Nanobody substitutions against a CHASE domain-containing protein

The target is a CHASE domain-containing protein from Alphaproteobacteria: MQNWAIAIPWLLSILTIAVGGWQFWLKVDQANKEPFLRKQLELAFEASEVAAQLATTTDPETWEEARQGFWKLYWGPLAIVEDRDVEAAMVRFSKVIPDEPAAQITLPVDKLRVPSLELAHATRDLILESWNVKLAPLEGMGK

The starting binder is a nanobody (VHH), numbered sequentially along its chain: QVQLVESGGGLVQPGRSLRLSCAASGYPVGSGRSAWYRQAPGKQRELVASIITPSIIKYADSVKGRFTISRDNGKNTVYLQMNSLKPEDTAVYYCNVGASAYWGQGTQVTVSS

All structures and binding outcomes here are computed predictions, not measurements.

The first round makes T53E in the binder's CDR2, where threonine rests against target E46. Where does this variant stand relative to the starting design? Far behind in predicted binding, so the starting design remains the current lead. No reliable bound arrangement emerges. A likely reason is repulsion, since the substitution places a negative charge beside a target glutamate.

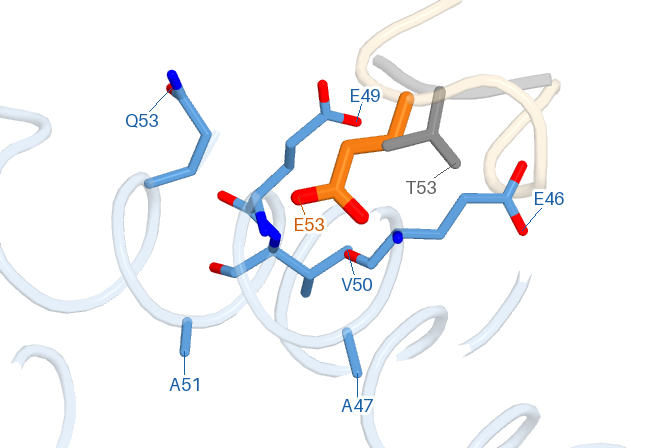
T53E is laid onto the earlier design's pose near target E46, E49 and V50, with the old side chain gray, the new one orange and target residues blue. These views use one predicted model apiece and draw its polar contacts as dashes; the text counts only contacts that most of the models share.

Binder A99, in CDR3, lies against target D59. Would A99S make a stronger or a weaker candidate? Weaker, the prediction suggests, and the substitution is set aside. Serine adds only a hydroxyl, but the variant cannot be placed on the target with confidence, so there are no contacts to explain the loss.

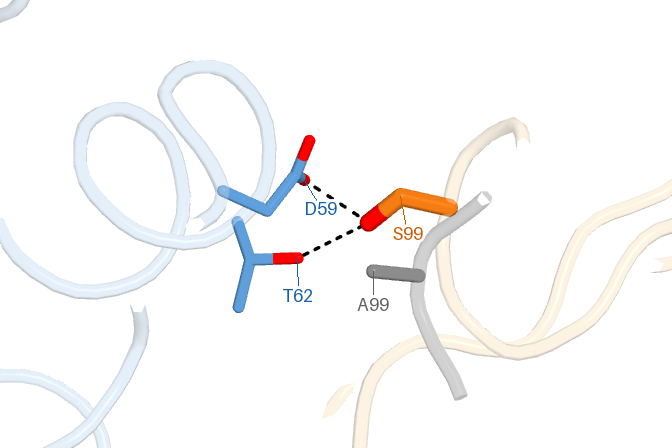
A99S is shown with target D59 and T62.

In S55H+K58Y+S100Q, binder S55 starts out hydrogen bonded to target E46 through backbone and side chain, its CDR2 neighbor K58 leans on target E65, and S100 in CDR3 grazes target D59. Should this variant bind worse than the current lead? No, it is predicted to bind about equally well, and the lead is unchanged. H55 keeps both hydrogen bonds and presses against target E46, Y58 still meets target E65, and Q100 contacts target D59 while hydrogen bonding to target E61. Binder S31, however, loses its backbone hydrogen bond to target Q53. The gains and the loss may cancel.

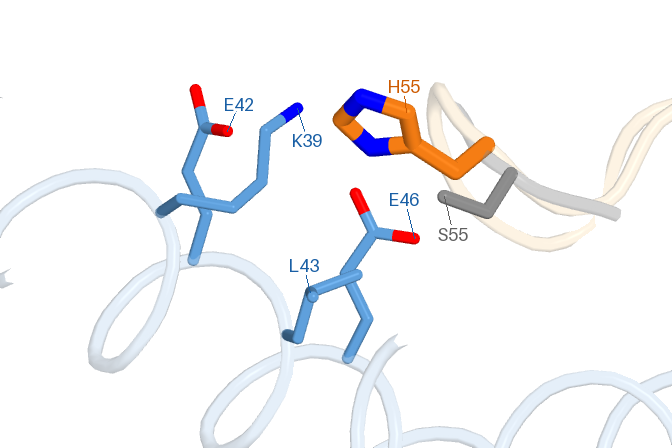
S55H is shown with target K39, E42, L43 and E46.

R33K+S50R+S55Y replaces three polar binder residues. R33 in CDR1 forms salt bridges with target E61 and E65 and lies along target T62, while S50 and S55 in CDR2 hydrogen bond to target E65 and E46, respectively. Where does the variant stand against the current lead? Far behind by prediction, with no dependable model of the complex. Large side chains may crowd the spaces that the serines occupy, but this round cannot assign the loss to any one substitution.

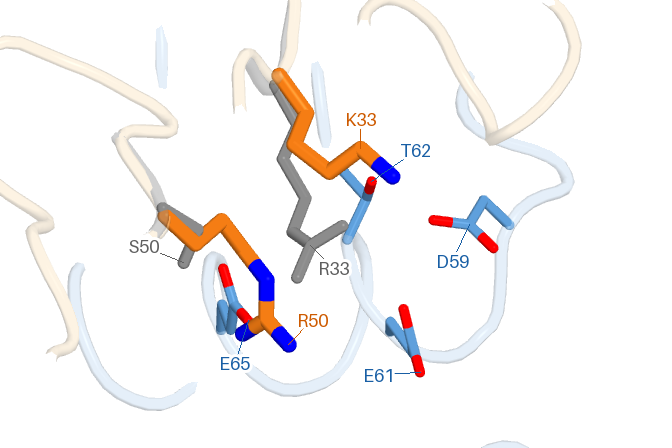
R33K and S50R are laid onto the earlier design's pose beside target D59, E61, T62 and E65.

S55K changes only the binder serine whose backbone and side chain both bond to target E46. Is this a stronger or a weaker candidate? Much weaker, as computed, and its position on the target is uncertain. Lysine might seem a natural partner for glutamate, but its long, flexible chain may be unable to reproduce a close hydrogen bond. Nearby target K39 could also repel it.

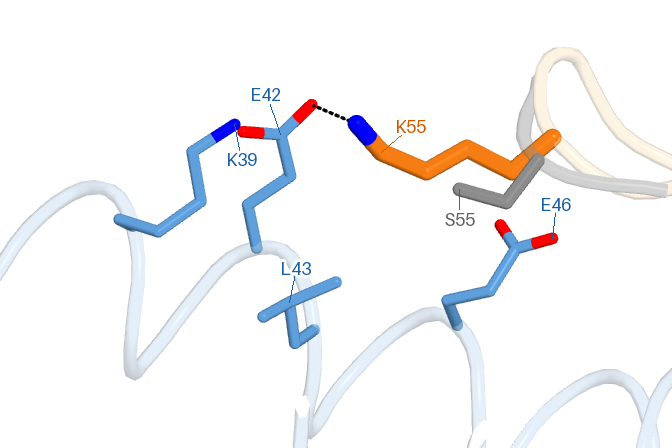
S55K is shown among target K39, E42, L43 and E46.

K58N+A99S+A101D alters binder K58, which touches target E65, binder A99, which touches target D59, and A101, a CDR3 residue with no lasting target contact. Should it bind worse than the current lead? No, it is predicted to bind better, and all three substitutions are carried forward. N58 stays against target E65, S99 now meets target T62, and D101 still has no steady partner. Since A99S alone is unfavorable, the gain presumably depends on K58N, A101D or the combination. The contacts do not reveal how.

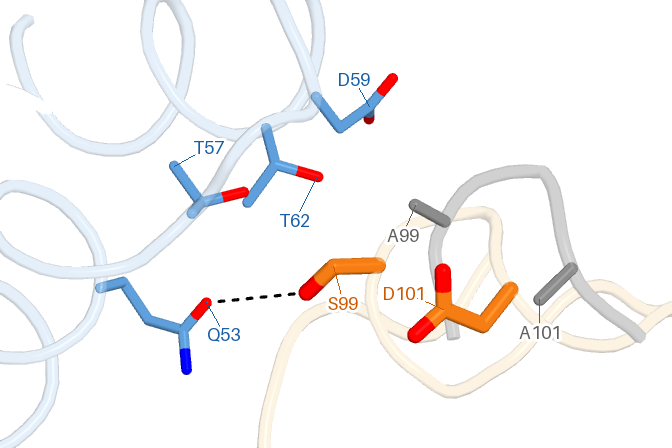
A99S and A101D are shown with target Q53, T57, D59 and T62.

Binder P54 sits against target E46 in the CDR2 loop. Where does P54A stand relative to the current lead? Its predicted binding falls far behind, and no convincing complex forms in the model. Proline restricts the backbone, so it may hold this turn in a shape that presents its neighbors to target E46. Alanine would loosen that restraint.

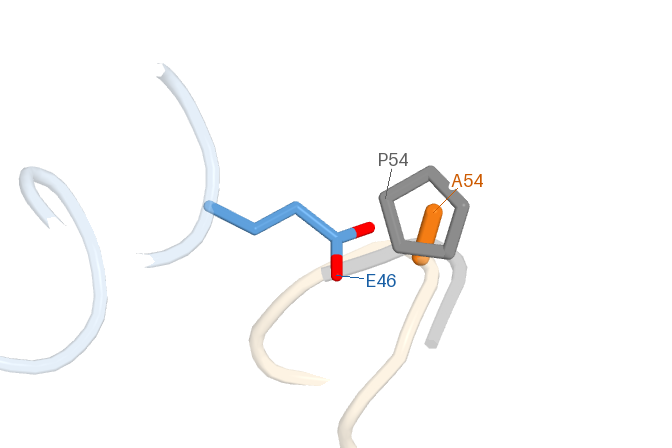
P54A is shown beside target E46.

I56V shortens a CDR2 side chain that touches target V50 and G69. Would that make a stronger or a weaker binder? Stronger, according to the prediction, and the variant becomes the current lead. V56 keeps the contact with target G69 but no longer reaches target V50, and binder S99 parts from target T62. Lost contacts do not explain a gain, though the smaller hydrophobic side chain may sit more comfortably against the target's helices.

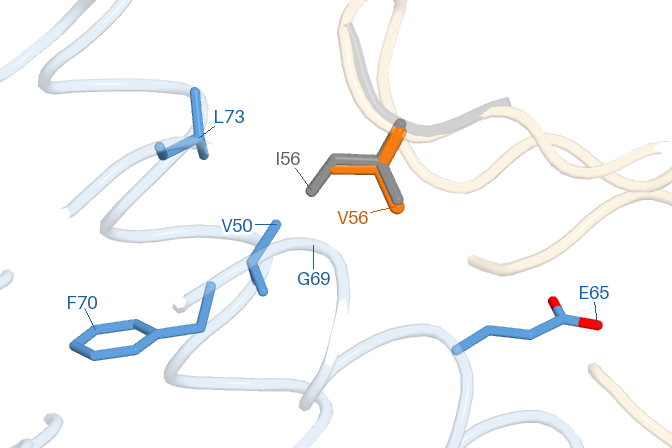
I56V is shown with target V50, G69, F70 and L73.

Binder S50 hydrogen bonds to target E65. Should S50N bind worse than the current lead? Yes, it is expected to bind far worse, and the model offers no trustworthy placement. Asparagine can also donate hydrogen bonds, so the likely problem is size or geometry, with an amide fitting poorly where a small hydroxyl reaches the glutamate.

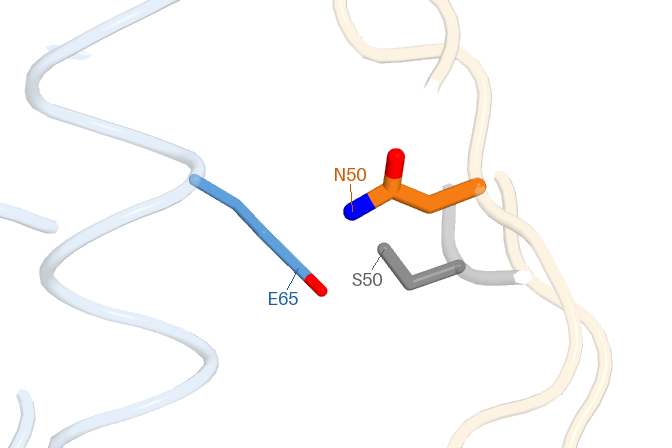
S50N is shown beside target E65.

S100K replaces the CDR3 serine that only brushes target D59. Where does this variant stand against the current lead? Ahead in predicted binding, so it takes over as the lead. K100 lies against target D59 and E61 and forms salt bridges with both, while binder S99 shifts from target D59 to target T62. Lysine probably helps by carrying a positive charge far enough to engage this acidic pair.

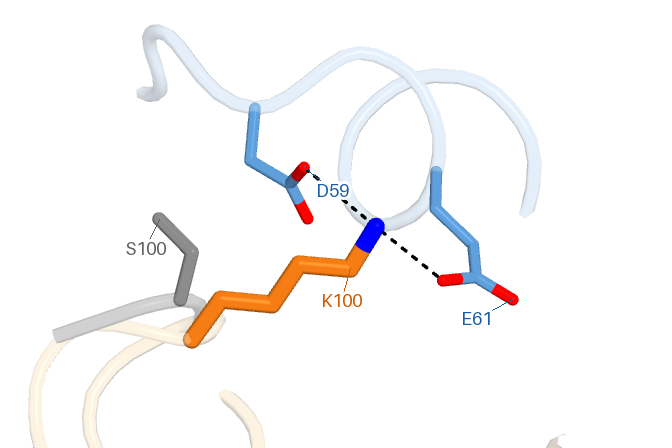
S100K is shown with target D59 and E61.

G32E+R33G+I52L spans CDR1 and CDR2. Binder G32 skims target Q53, R33 bridges target E61 and E65, and I52 nestles against target E65 and A66. Is the variant a stronger or a weaker candidate? Far weaker by prediction, with no clear binding mode. Removing arginine and adding glutamate plausibly suits this acidic surface poorly, and leucine's different branching may disturb the fit, but their separate effects are unresolved.

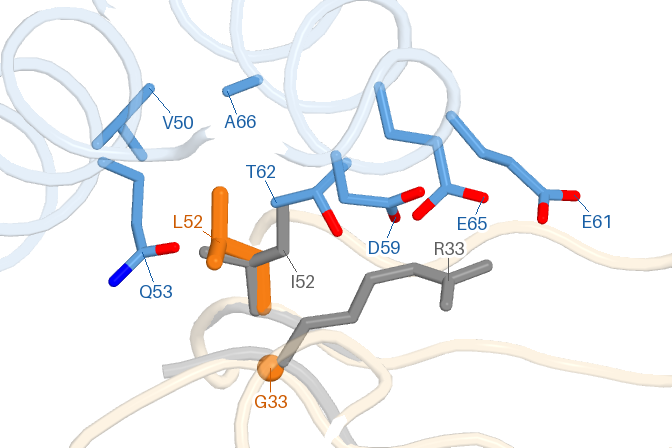
R33G and I52L are laid onto the earlier design's pose near target E61, T62, E65 and A66.

In the current lead, binder T53 hydrogen bonds to target E46 and fits against both it and target E49. Should T53R bind worse? Yes, far worse in the prediction, which finds no settled orientation. Glutamate also fares badly at this position, so charge alone is an unlikely explanation. Both long side chains give up the compact shape and hydroxyl of threonine, which may matter more.

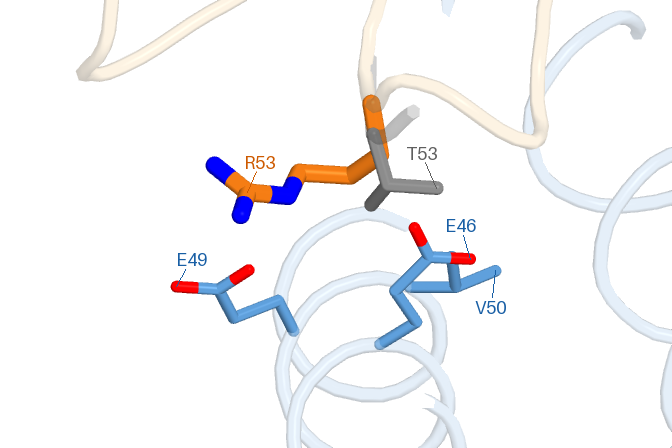
T53R is shown with target E46, E49 and V50.

R33L replaces the binder arginine that lies across target E61, T62 and E65 and pairs with both glutamates. Where does it stand relative to the current lead? Far behind in computed binding, without a reliable complex to inspect. Leucine offers hydrocarbon surface but no charge, so losing the salt bridges is the likely cost.

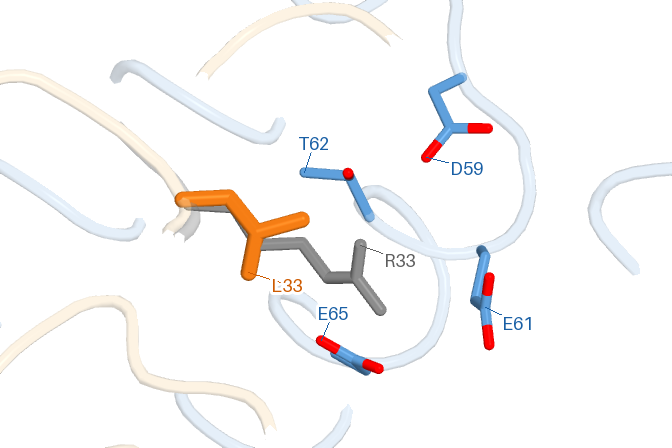
R33L is laid onto the earlier design's pose beside target D59, E61, T62 and E65.

R33T puts a small polar residue in place of that same bridge to target E61 and E65. Would it be a stronger or a weaker candidate than the current lead? Much weaker, as modeled, and its placement is unresolved. Threonine can hydrogen bond, but it is neutral and probably too short to span the two glutamates.

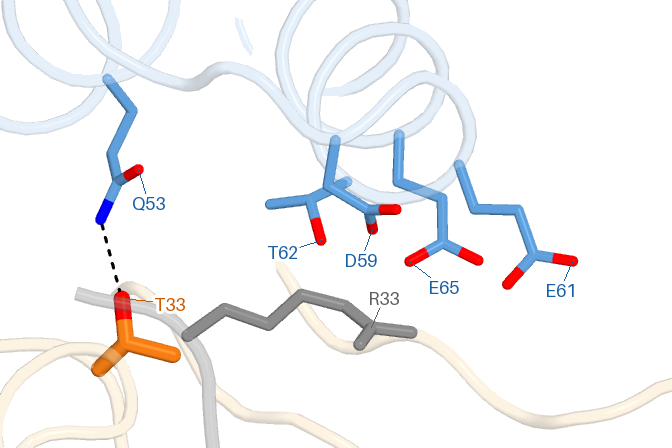
R33T is shown with target Q53, D59, E61, T62 and E65.

T53F puts an aromatic ring where the binder's threonine bonds to target E46 and touches target E49. Should it bind worse than the current lead? Yes, predicted binding is far worse, and no credible bound structure results. Phenylalanine lacks the hydroxyl and adds bulk. With acidic, basic and aromatic replacements all disfavored, this position seems to need something small and polar.

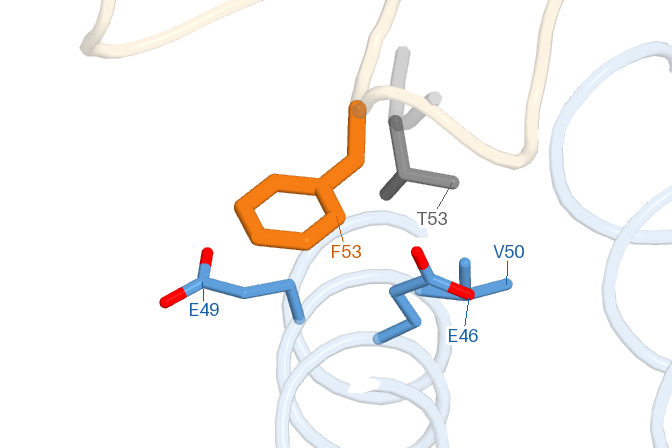
T53F is shown with target E46, E49 and V50.

R33K keeps the positive charge of the binder arginine that pairs with target E61 and E65 and rests on target T62. Where does it stand against the current lead? Behind in predicted binding, so arginine stays, though the loss is smaller than with leucine or threonine. K33 retains both salt bridges and still lies against target T62 and E65, but neither it nor binder K100 now packs closely with target E61. Charge appears to do much of the work here, while the broad, flat guanidinium group of arginine may supply a better fit.

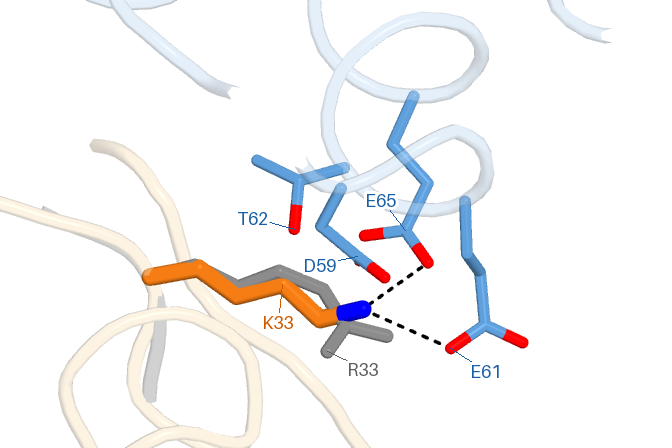
R33K is shown with target D59, E61, T62 and E65.

The best design overall carries I56V+K58N+A99S+S100K+A101D. It is predicted to bind far better than the starting design, with moderate confidence in the modeled interface. Its sequence is: QVQLVESGGGLVQPGRSLRLSCAASGYPVGSGRSAWYRQAPGKQRELVASIITPSVINYADSVKGRFTISRDNGKNTVYLQMNSLKPEDTAVYYCNVGSKDYWGQGTQVTVSS

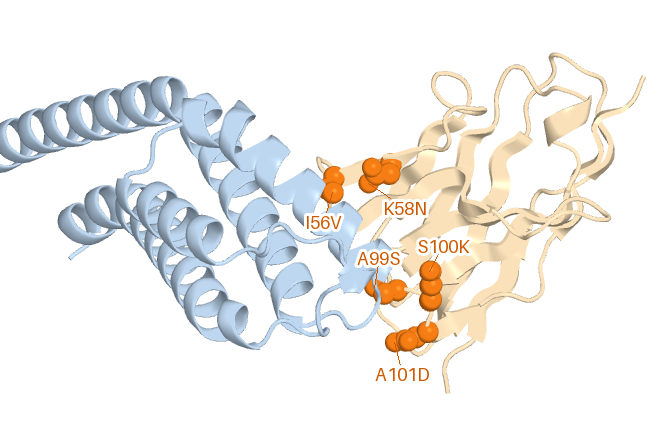
The final complex shows the target in pale blue and the binder in pale orange, with orange spheres marking side chains that differ from the start.

The predictions favor a binder that meets this acidic, largely helical surface with well-placed positive charges and short polar side chains. Binder position 33 prefers arginine, paired with target E61 and E65, and position 100 benefits from lysine, paired with target D59 and E61. Around them, framework Y37 hydrogen bonds to target E61, S50 to target E65 and S99 to target T62, although S99 is favored only in company with N58 and D101. The binder's T53, P54 and S55 form a compact turn against target E46, while I52 and the small V56 provide nonpolar packing on the target helix bearing E65, A66 and G69.

The predictions disfavor removing the charge at binder position 33, enlarging S50 or T53, and exchanging P54 for alanine. They also warn against adding positive charge wherever a target glutamate is near, as T53R and S55K show. Charge appears to help only where the side chain has the room and reach to meet its partner.